Engineer: The target is protocatechuate 3,4-dioxygenase from Myxococcota, possibly one domain of it.

Target sequence: MKEPKKLSTRRHALQSVGGLGAVALLGWACSDDGSTGGSGGSDGEGGSGGIDGSGGAGGSPSVGGSGGAGAAGSPGTGGEGGAAQSGDWATGGTQVMDGKDYGNPFEDGVGPTCNVYASSTEGPCHAPSPTRKDVSEGYPGLPMRLELLIVDADCNPVPNAEVEIWHCDTLGVYSGDIDGNNDDFCTGGDEEAAAASWYRGIQTAGSDGRVTFDTNFPGWYGGRATHIHFRVTVGNTQYMVSQLFFDEDLKVEIYNSQPNYEPTSGQGYQPNAGDNVIQESGLEVSEVVCSTAKQSDGAMLAWKAITINA

Starting minibinder: MIKINEEKVKAIIAIPSPSGTYYMPEILMEDGTSYNWSDLTDPDEDDYPKTREEALEIARELVKEL

The two are predicted to dock like this:
């Protein structure tokens, strides 16, 4: 006799129902084709291709202004800025980013000065990561394309740098077969999370030193500021283990507006300034925060140059 | 196998659990390597410290003993 695994033990229920309107309803009630309009790359939110062209030549008519003469605001401005339309972060996970090109945020270079990124703790929640670009496994969240550039202290790209990332899900839980006594610590004893690998991945930089991941913006858990762990290895040498952080006002905006971000513990949100791991590791917050930009489809482009002593 | 060169310790750190109920003592080395208490000592689940201060004391004692 086999007890049905409560298809959602408490944790699964929390994930899918935890504040959930999300599950039963929002997942699909809302969208028939909405999500199917599906080829998110289509015209969906990117706005109307119409007049707009590509960013429109500046807003097609490079204009910004008047409806007239491509000049004015017609094209590039009000409508397409579709501020109303494109002002909200996306909520449905990484699929909206499929096939999108958000550009190279490092195209203007990283300056003449490249200071080695400060190391911080690996933490107890590392586990083996698959090689892949998209680490979300289709779970919902705020879609984020994470662009990392690995450079040496002379600001030259470091080719073939292997970059591993790992972070908690939108509820503050880690996945993974975590060695030793750490698995209850990191997964909360959730057997489904322990058997999974979501939000873990490895990419290898090409000749330009860049790696790209598609993921969801991380959740948070009590006592830590929102962060992404990373490791950089070149050849058989580990050059850097540290963490990426996010702007405080950005996090507050996201966590007050996104439907999928509910903590699994009651310890309360921790801002960057209150994170003892940041302080004790000697990190300078301004040097470890990613740059970000909201894309017209509601995805986040996040980027950071990471200088290693290679 | 694991040997801590205490001259190279950068920091001792208390990592809160994602569950929020206890802490992992951790030693961060100057070269960026870190060691957590559970890997060094293989404790029982009931032995995890419940406060940051206890976790830091455990890490401090590990540095002295290794």
């Amino acid at each position: 006799m086999k007890e049905p695994k409560k298809l959602s033990t408490r944790r699964h229920a929390l994930q899918s129902v935890g504040g959930l309107g999300a599950v039963a309803l929002l997942g699909w009630a809302c969208s028939d084709d909405g999500s199917t309009g599906g080829s998110g790359g289509s015209d969906g939110e990117g706005g109307s291709g119409g007049i707009d062209g590509s960013g429109g030549a500046g807003g097609s008519p490079s204009v910004g202004g008047s409806g007239g003469a491509g000049a004015a605001g017609s094209p590039g401005t009000g409508g397409e800025g579709g501020a109303a339309q494109s002002g909200d972060w996306a909520t449905g996970g990484t699929q909206v980013m499929d096939g999108k090109d958000y550009g190279n945020p490092f195209e203007d270079g990283v300056g003449p000065t490249c200071n080695v990124y400060a190391s911080s703790t690996e933490g107890p929640c590392h586990a083996p990561s698959p090689t892949r670009k998209d680490v979300s496994e289709g779970y919902p969240g705020l879609p984020m394309r994470l662009e990392l550039l690995i450079v040496d202290a002379d600001c030259n790209p470091v080719p073939n740098a292997e970059v591993e990332i790992w972070h908690c899900d939108t509820l503050g839980v880690y996945s993974g077969d975590i060695d030793g006594n750490n698995d209850d610590f990191c997964t909360g004893g959730d057997e489904e999370a322990a058997a999974a690998s979501w939000y873990r991945g490895i990419q290898t930089a090409g000749s330009d030193g860049r790696v790209t991941f598609d993921t969801n913006f991380p959740g948070w858990y009590g006592g830590r500021a929102t962060h992404i762990h990373f490791r950089v290895t070149v050849g058989n040498t580990q050059y850097m283990v540290s963490q990426l952080f996010f702007d405080e006002d950005l996090k507050v905006e996201i966590y007050n507006s996104q439907p999928n971000y509910e903590p699994t513990s009651g310890q309360g949100y921790q801002p960057n300034a209150g994170d003892n791991v940041i302080q004790e590791s000697g990190l300078e917050v301004s040097e470890v925060v990613c740059s970000t930009a909201k894309q017209s489809d509601g995805a986040m482009l996040a980027w950071k140059a990471i200088t290693i002593n290679a | 196998m694991i040997k801590i060169n205490e001259e190279k310790v950068k920091a001792i750190i208390a990592i809160p659990s994602p569950s929020g109920t206890y802490y992992m003592p951790e030693i961060l080395m100057e070269d960026g390597t870190s060691y957590n208490w559970s890997d060094l000592t293989d404790p029982d689940e009931d032995d995890y410290p419940k406060t940051r201060e206890e976790a830091l004391e455990i890490a401090r004692e590990l540095v002295k003993e290794l």

Analyst: All structures and outcomes here are computed predictions, with no experimental confirmation.

Engineer: I only have budget for mutants that improve binding. Does p.Ile12Tyr/p.Pro18Ile in the binder qualify?

Analyst: It qualifies; predicted binding rises greatly, making this the parent sequence for further edits. Strand position 12 only grazes target Glu280 either way. In the loop, Ile18 keeps proline's contacts with target Phe185, Cys186 and Tyr221, trades Tyr174 for Val173 and Gly188, and adds a backbone hydrogen bond to Asp184. A branched hydrophobe with a freer backbone may suit this patch, though neither edit is isolated.

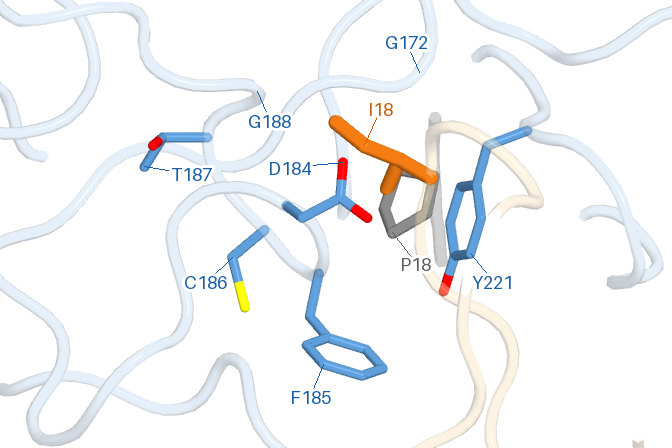
p.Pro18Ile, old side chain gray and new orange, with target residues including Asp184, Phe185 and Tyr221 in blue. Throughout, dashed lines are the polar contacts of just the one model drawn; the description keeps to bonds found in a majority of the models.

Engineer: I need a binder at least as good as the parent sequence. Does p.Ala14Met/p.Met24Ile clear that bar?

Analyst: No, it is predicted to fall far short. On the strands, Met14 adds a backbone hydrogen bond to target Asn276, and Ile24 still meets target Pro124 and Phe185. But the binder shifts and its Ile15 leaves target Thr121 and Val277, suggesting a poorer fit.

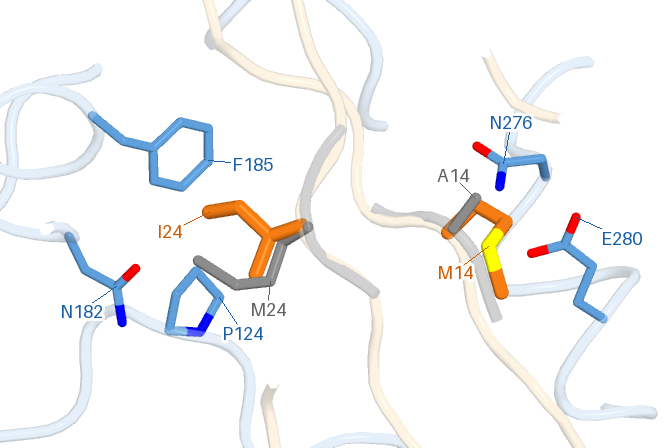
p.Ala14Met/p.Met24Ile with target Pro124, Phe185, Asn276 and Glu280.

Engineer: Does p.Ser17Asp give the target a stronger partner?

Analyst: Yes, a stronger predicted partner, and the edit is kept. This loop residue stays against target Phe185 but loses its hydrogen bond to Asp184. Binder Ile18 gains target Thr187, and binder Ser38 bonds to target Asn181 and Asn182. Repulsion between the aspartates may encourage this repositioning.

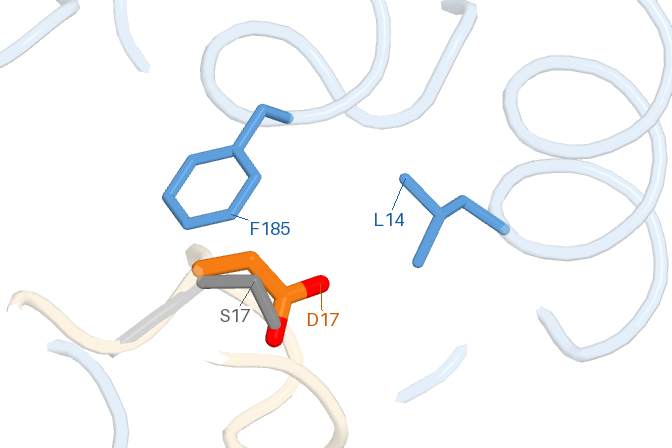
p.Ser17Asp with target Leu14 and Phe185.

Engineer: Would the p.Asp42Val mutant lose grip?

Analyst: Yes, its modelled grip loosens sharply. Either loop residue only brushes target Asn181, but binder Ser38 and Asp39 lose hydrogen bonds to target Asn181 and Asn182, respectively. Aspartate may help position their helix.

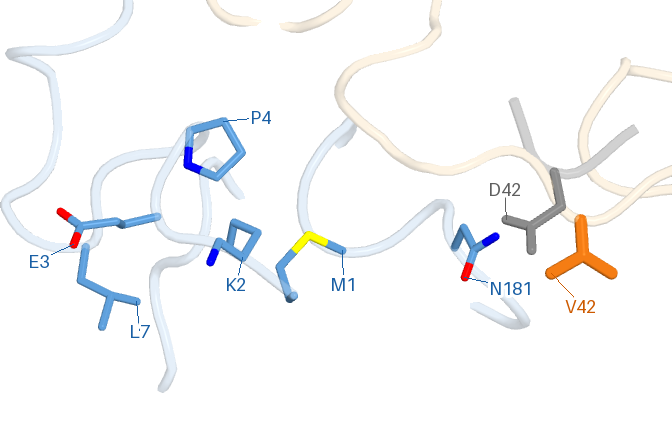
p.Asp42Val with target Lys2 and Asn181.

Engineer: Say what p.Asn36Phe does to the interaction.

Analyst: Nothing notable; the predicted interaction holds, and the edit is not kept. This strand position exchanges a hydrogen bond to target Gly123's backbone for packing there, still touching Pro124. The ring may offset the lost bond.

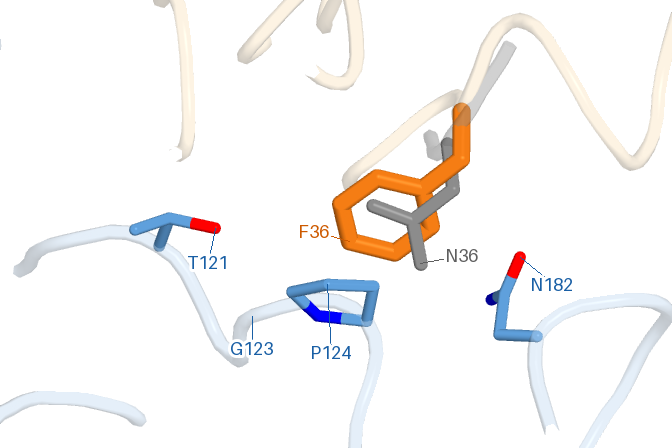
p.Asn36Phe with target Gly123 and Pro124.

Engineer: Does p.Met24Arg/p.Asp44Asn damage the interface?

Analyst: Yes, binding is expected to suffer badly. Arg24 hydrogen-bonds to target Asn181 and Asn182 but leaves Pro124, while loop residue 44 loses its salt bridge with target Lys2. Either charge beside a hydrophobic patch or the missing ion pair could be responsible.

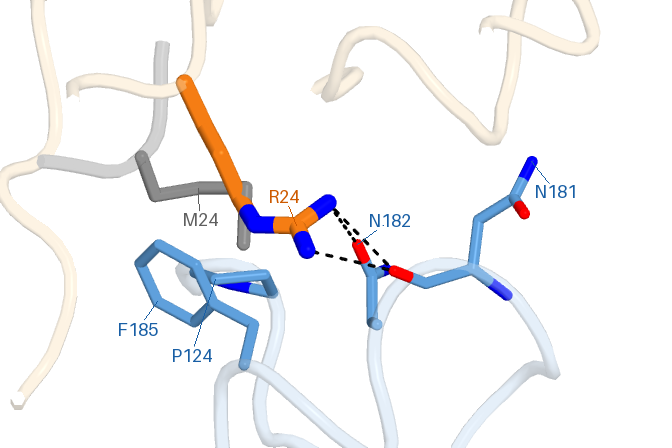
p.Met24Arg with target Pro124, Asn181, Asn182 and Phe185.

Engineer: Does p.Tyr22Leu/p.Tyr48Phe qualify as an improvement?

Analyst: It doesn't; predicted binding is flat, so the parent sequence stays. Loop position 22 still only skims target Phe185. Lacking the hydroxyl, loop residue Phe48 loses a hydrogen bond to target Asn181 but still rests on Phe185, so that bond looks dispensable.

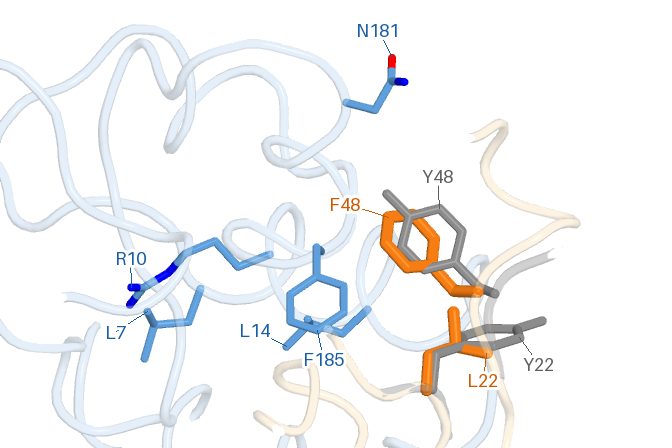
p.Tyr22Leu/p.Tyr48Phe with target Asn181 and Phe185.

Engineer: Does p.Ile18Lys/p.Ser34Ile at least match the parent sequence?

Analyst: No, it falls far short in the prediction. Lys18 loses isoleucine's packing against target Tyr174, Cys186 through Gly188, and Tyr221, a patch probably ill suited to charge. Strand residue Ile34 gains packing but cannot keep serine's hydrogen bond to target Glu122's backbone. Either edit could contribute.

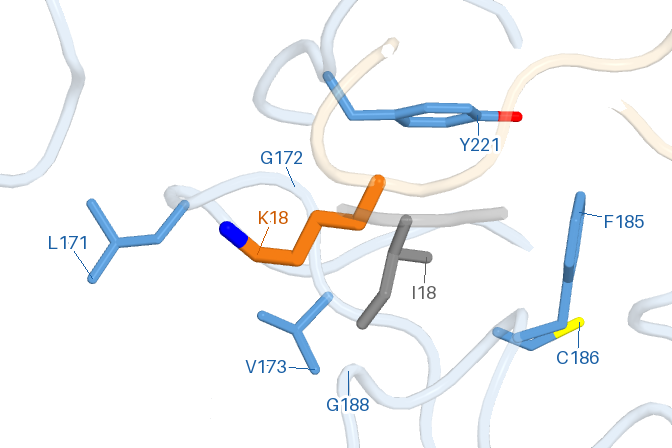
p.Ile18Lys with target Gly172, Val173 and Tyr221.

Engineer: Could p.Asp17Ser/p.Thr41Ile make a stronger partner?

Analyst: No, a weaker one is predicted. Ser17 still touches target Phe185, and helix position 41 has no lasting target contact either way. Binder Ser38 and Asp39 lose hydrogen bonds to the target, consistent with undoing the earlier aspartate gain, though Ile41 may contribute.

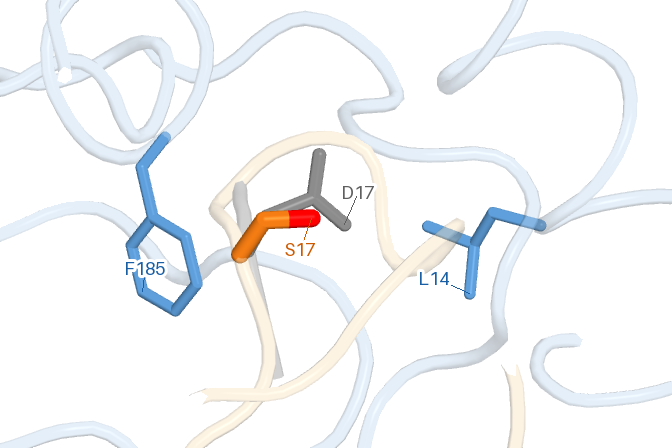
p.Asp17Ser with target Leu14 and Phe185.

Engineer: Would p.Asp17Asn/p.Tyr48Phe loosen the grip?

Analyst: No, the computed grip stays about the same, and neither edit is kept. Asn17 retains contact with target Phe185; Phe48 leaves that ring and lies against target Asn181 without hydrogen bonding. Shape and polarity may matter more than charge at binder position 17.

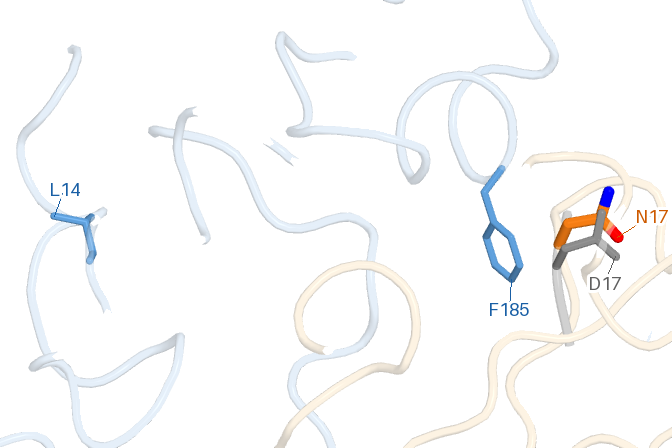
p.Asp17Asn with target Leu14 and Phe185.

Engineer: What does p.Ile15Asp/p.Arg52Thr do to the interaction?

Analyst: It tightens the predicted interaction, and both edits join the parent sequence. Strand position 15 trades packing against target Pro124 and Val277 for a salt bridge with Arg224. Helix position 52 gives up its salt bridge with target Glu280 and now hardly reaches Asn276. The new charge pair may help, but the edits' effects cannot be separated.

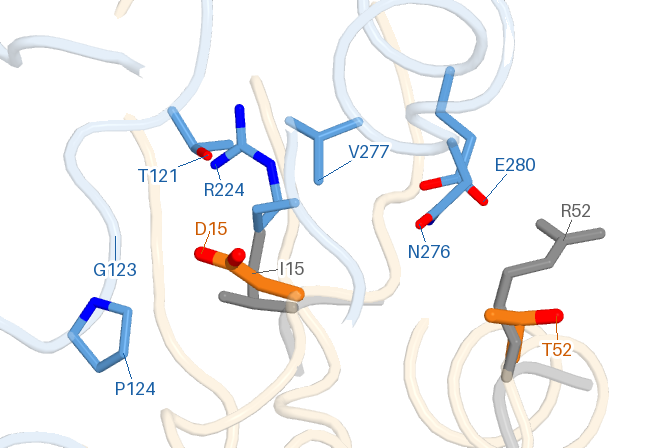
p.Ile15Asp/p.Arg52Thr with target Arg224, Asn276 and Glu280.

Engineer: Can you tell me whether p.Asp17Tyr damages the interface?

Analyst: Yes, predicted binding suffers. Tyr17 keeps target Phe185 and adds a hydrogen bond to Asn182, but binder Ile18 loses target Val173, Thr187 and its backbone bond with Phe185. The bulky ring probably displaces its neighbour.

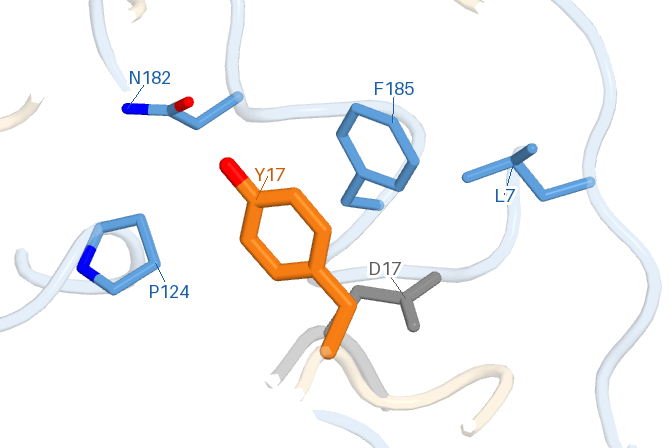
p.Asp17Tyr with target Asn182 and Phe185.

Engineer: Does p.Asp17Trp/p.Glu45Phe earn a place in my budget?

Analyst: It doesn't; modelled binding goes down. Loop residue 45 moves from target Pro4 and Lys5 to Arg10, Ala13 and Phe185. Trp17 stays on target Phe185, but binder Ile18 again loses contacts, including target Val173 and Tyr174. Bulk at 17 is a plausible cause.

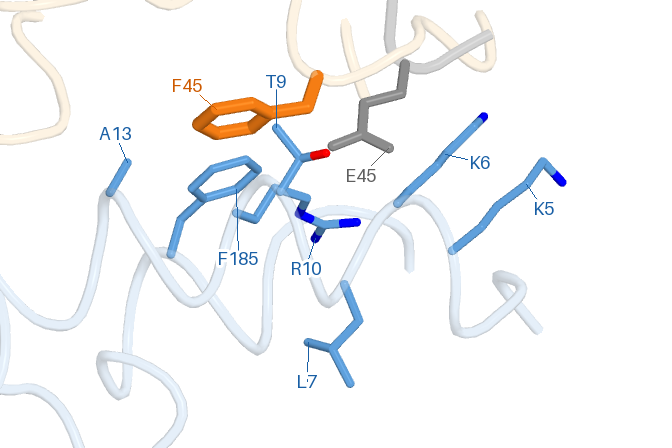
p.Glu45Phe with target Arg10, Ala13 and Phe185.

Engineer: Is p.Glu45Tyr at least as good as the parent sequence?

Analyst: Yes, it is predicted to match it, without replacing it. Tyr45 gives up target Pro4 and Lys5 to lie against Asp184 and Phe185. Removing a negative charge near target Asp184 may balance the lost contacts.

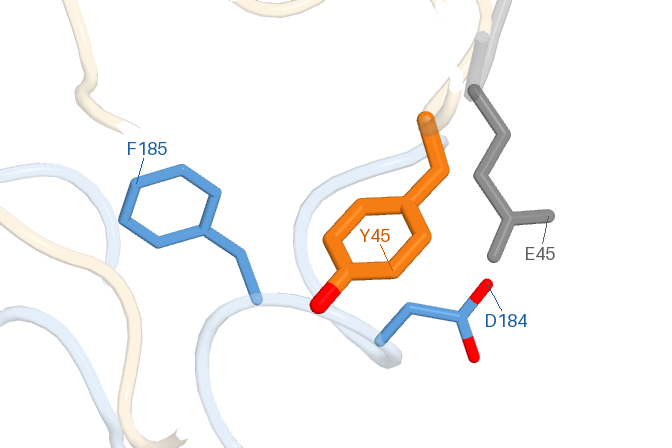
p.Glu45Tyr with target Asp184 and Phe185.

Engineer: Does p.Lys10His/p.Pro16Lys give the target a stronger partner?

Analyst: No, a far weaker predicted one. In the parent sequence's first strand, Lys10 hydrogen-bonds to target Ser119, and Pro16 sits against target Gly223 and Arg224. The mutant cannot be placed reliably, so there are no new contacts to explain the drop.

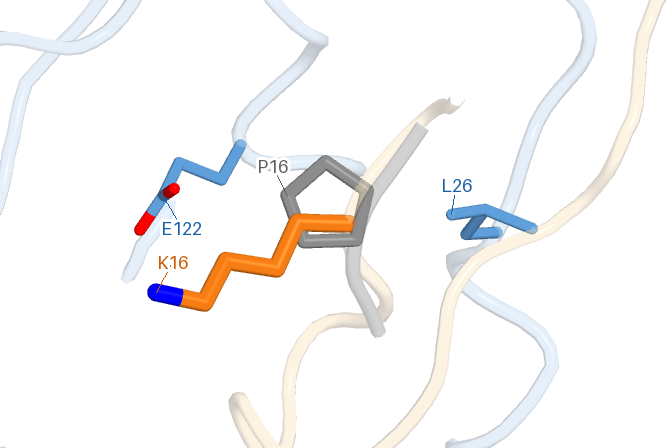
p.Pro16Lys with target Leu26 and Glu122.

Engineer: If p.Glu26Ala/p.Pro43Leu were made, would it lose grip?

Analyst: No, its expected grip is about the same, and the parent sequence stands. Strand residue Ala26 loses glutamate's hydrogen bond to target Thr121. Binder Asp15 bonds there instead, abandoning target Arg224, while loop residue Leu43 gains a backbone bond to target Asn181. These exchanges may cancel.

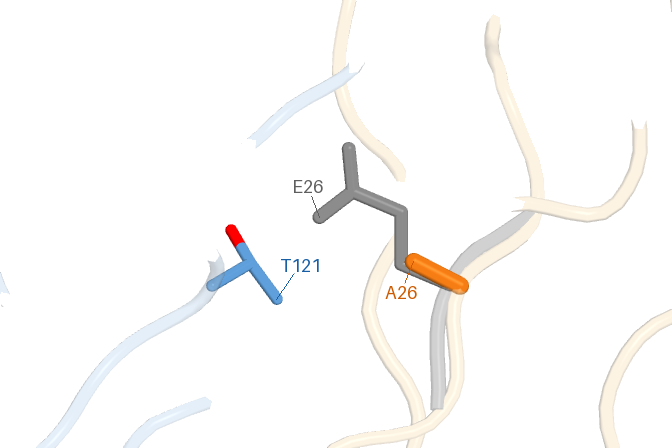
p.Glu26Ala with target Thr121.

Engineer: Say what p.Thr52His does to the interaction.

Analyst: It greatly loosens the predicted interaction. Thr52 only grazes target Asn276, whereas His52 bonds to target Gln238's backbone and leans on Tyr239, with the binder docked differently. The ring may fit the original arrangement poorly, though size alone cannot explain it, since arginine is accommodated there.

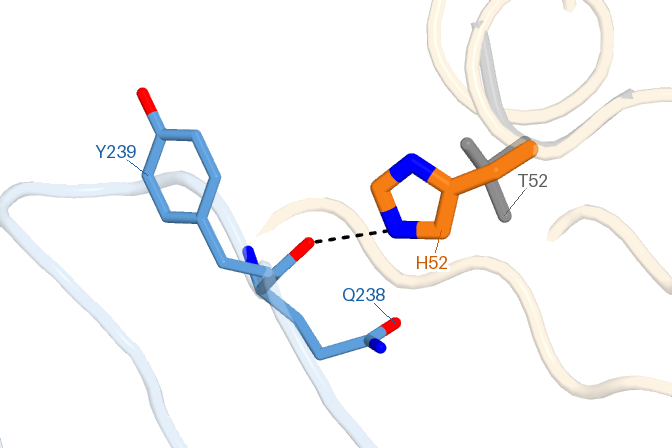
p.Thr52His with target Gln238 and Tyr239.

Engineer: Which design comes out best?

Analyst: The one carrying p.Ile12Tyr/p.Ile15Asp/p.Ser17Asp/p.Pro18Ile/p.Arg52Thr, predicted to bind far better than the start: MIKINEEKVKAYIADPDISGTYYMPEILMEDGTSYNWSDLTDPDEDDYPKTTEEALEIARELVKEL

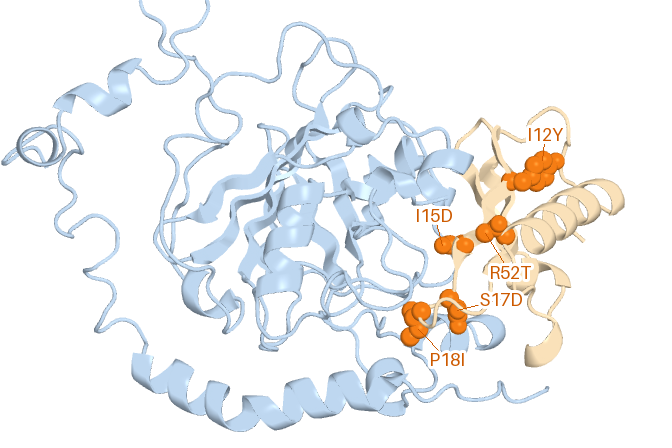
The final complex, target pale blue and binder pale orange, with side chains that differ from the start as orange spheres.

Engineer: What does this target want from a binder?

Analyst: The predictions favor a hydrophobic isoleucine at binder position 18, against target Val173, Tyr174 and Tyr221, with aspartate, or perhaps asparagine, at 17 beside target Phe185. They favor binder Asp15 near target Arg224 together with binder Thr52, although the salt bridge appears replaceable.

They also favor retaining the binder's Asp42 and, on evidence from paired edits only, its Lys10 and Ser34 for hydrogen bonds and Pro16 and Met24 for packing. Binder positions 22, 26, 36, 43, 45 and 48 tolerate some change. Avoid large aromatics at 17, valine at 42, histidine at 52 and probably positive charge at 18 or 24. A new local contact is a poor trade when it costs neighbouring residues their packing.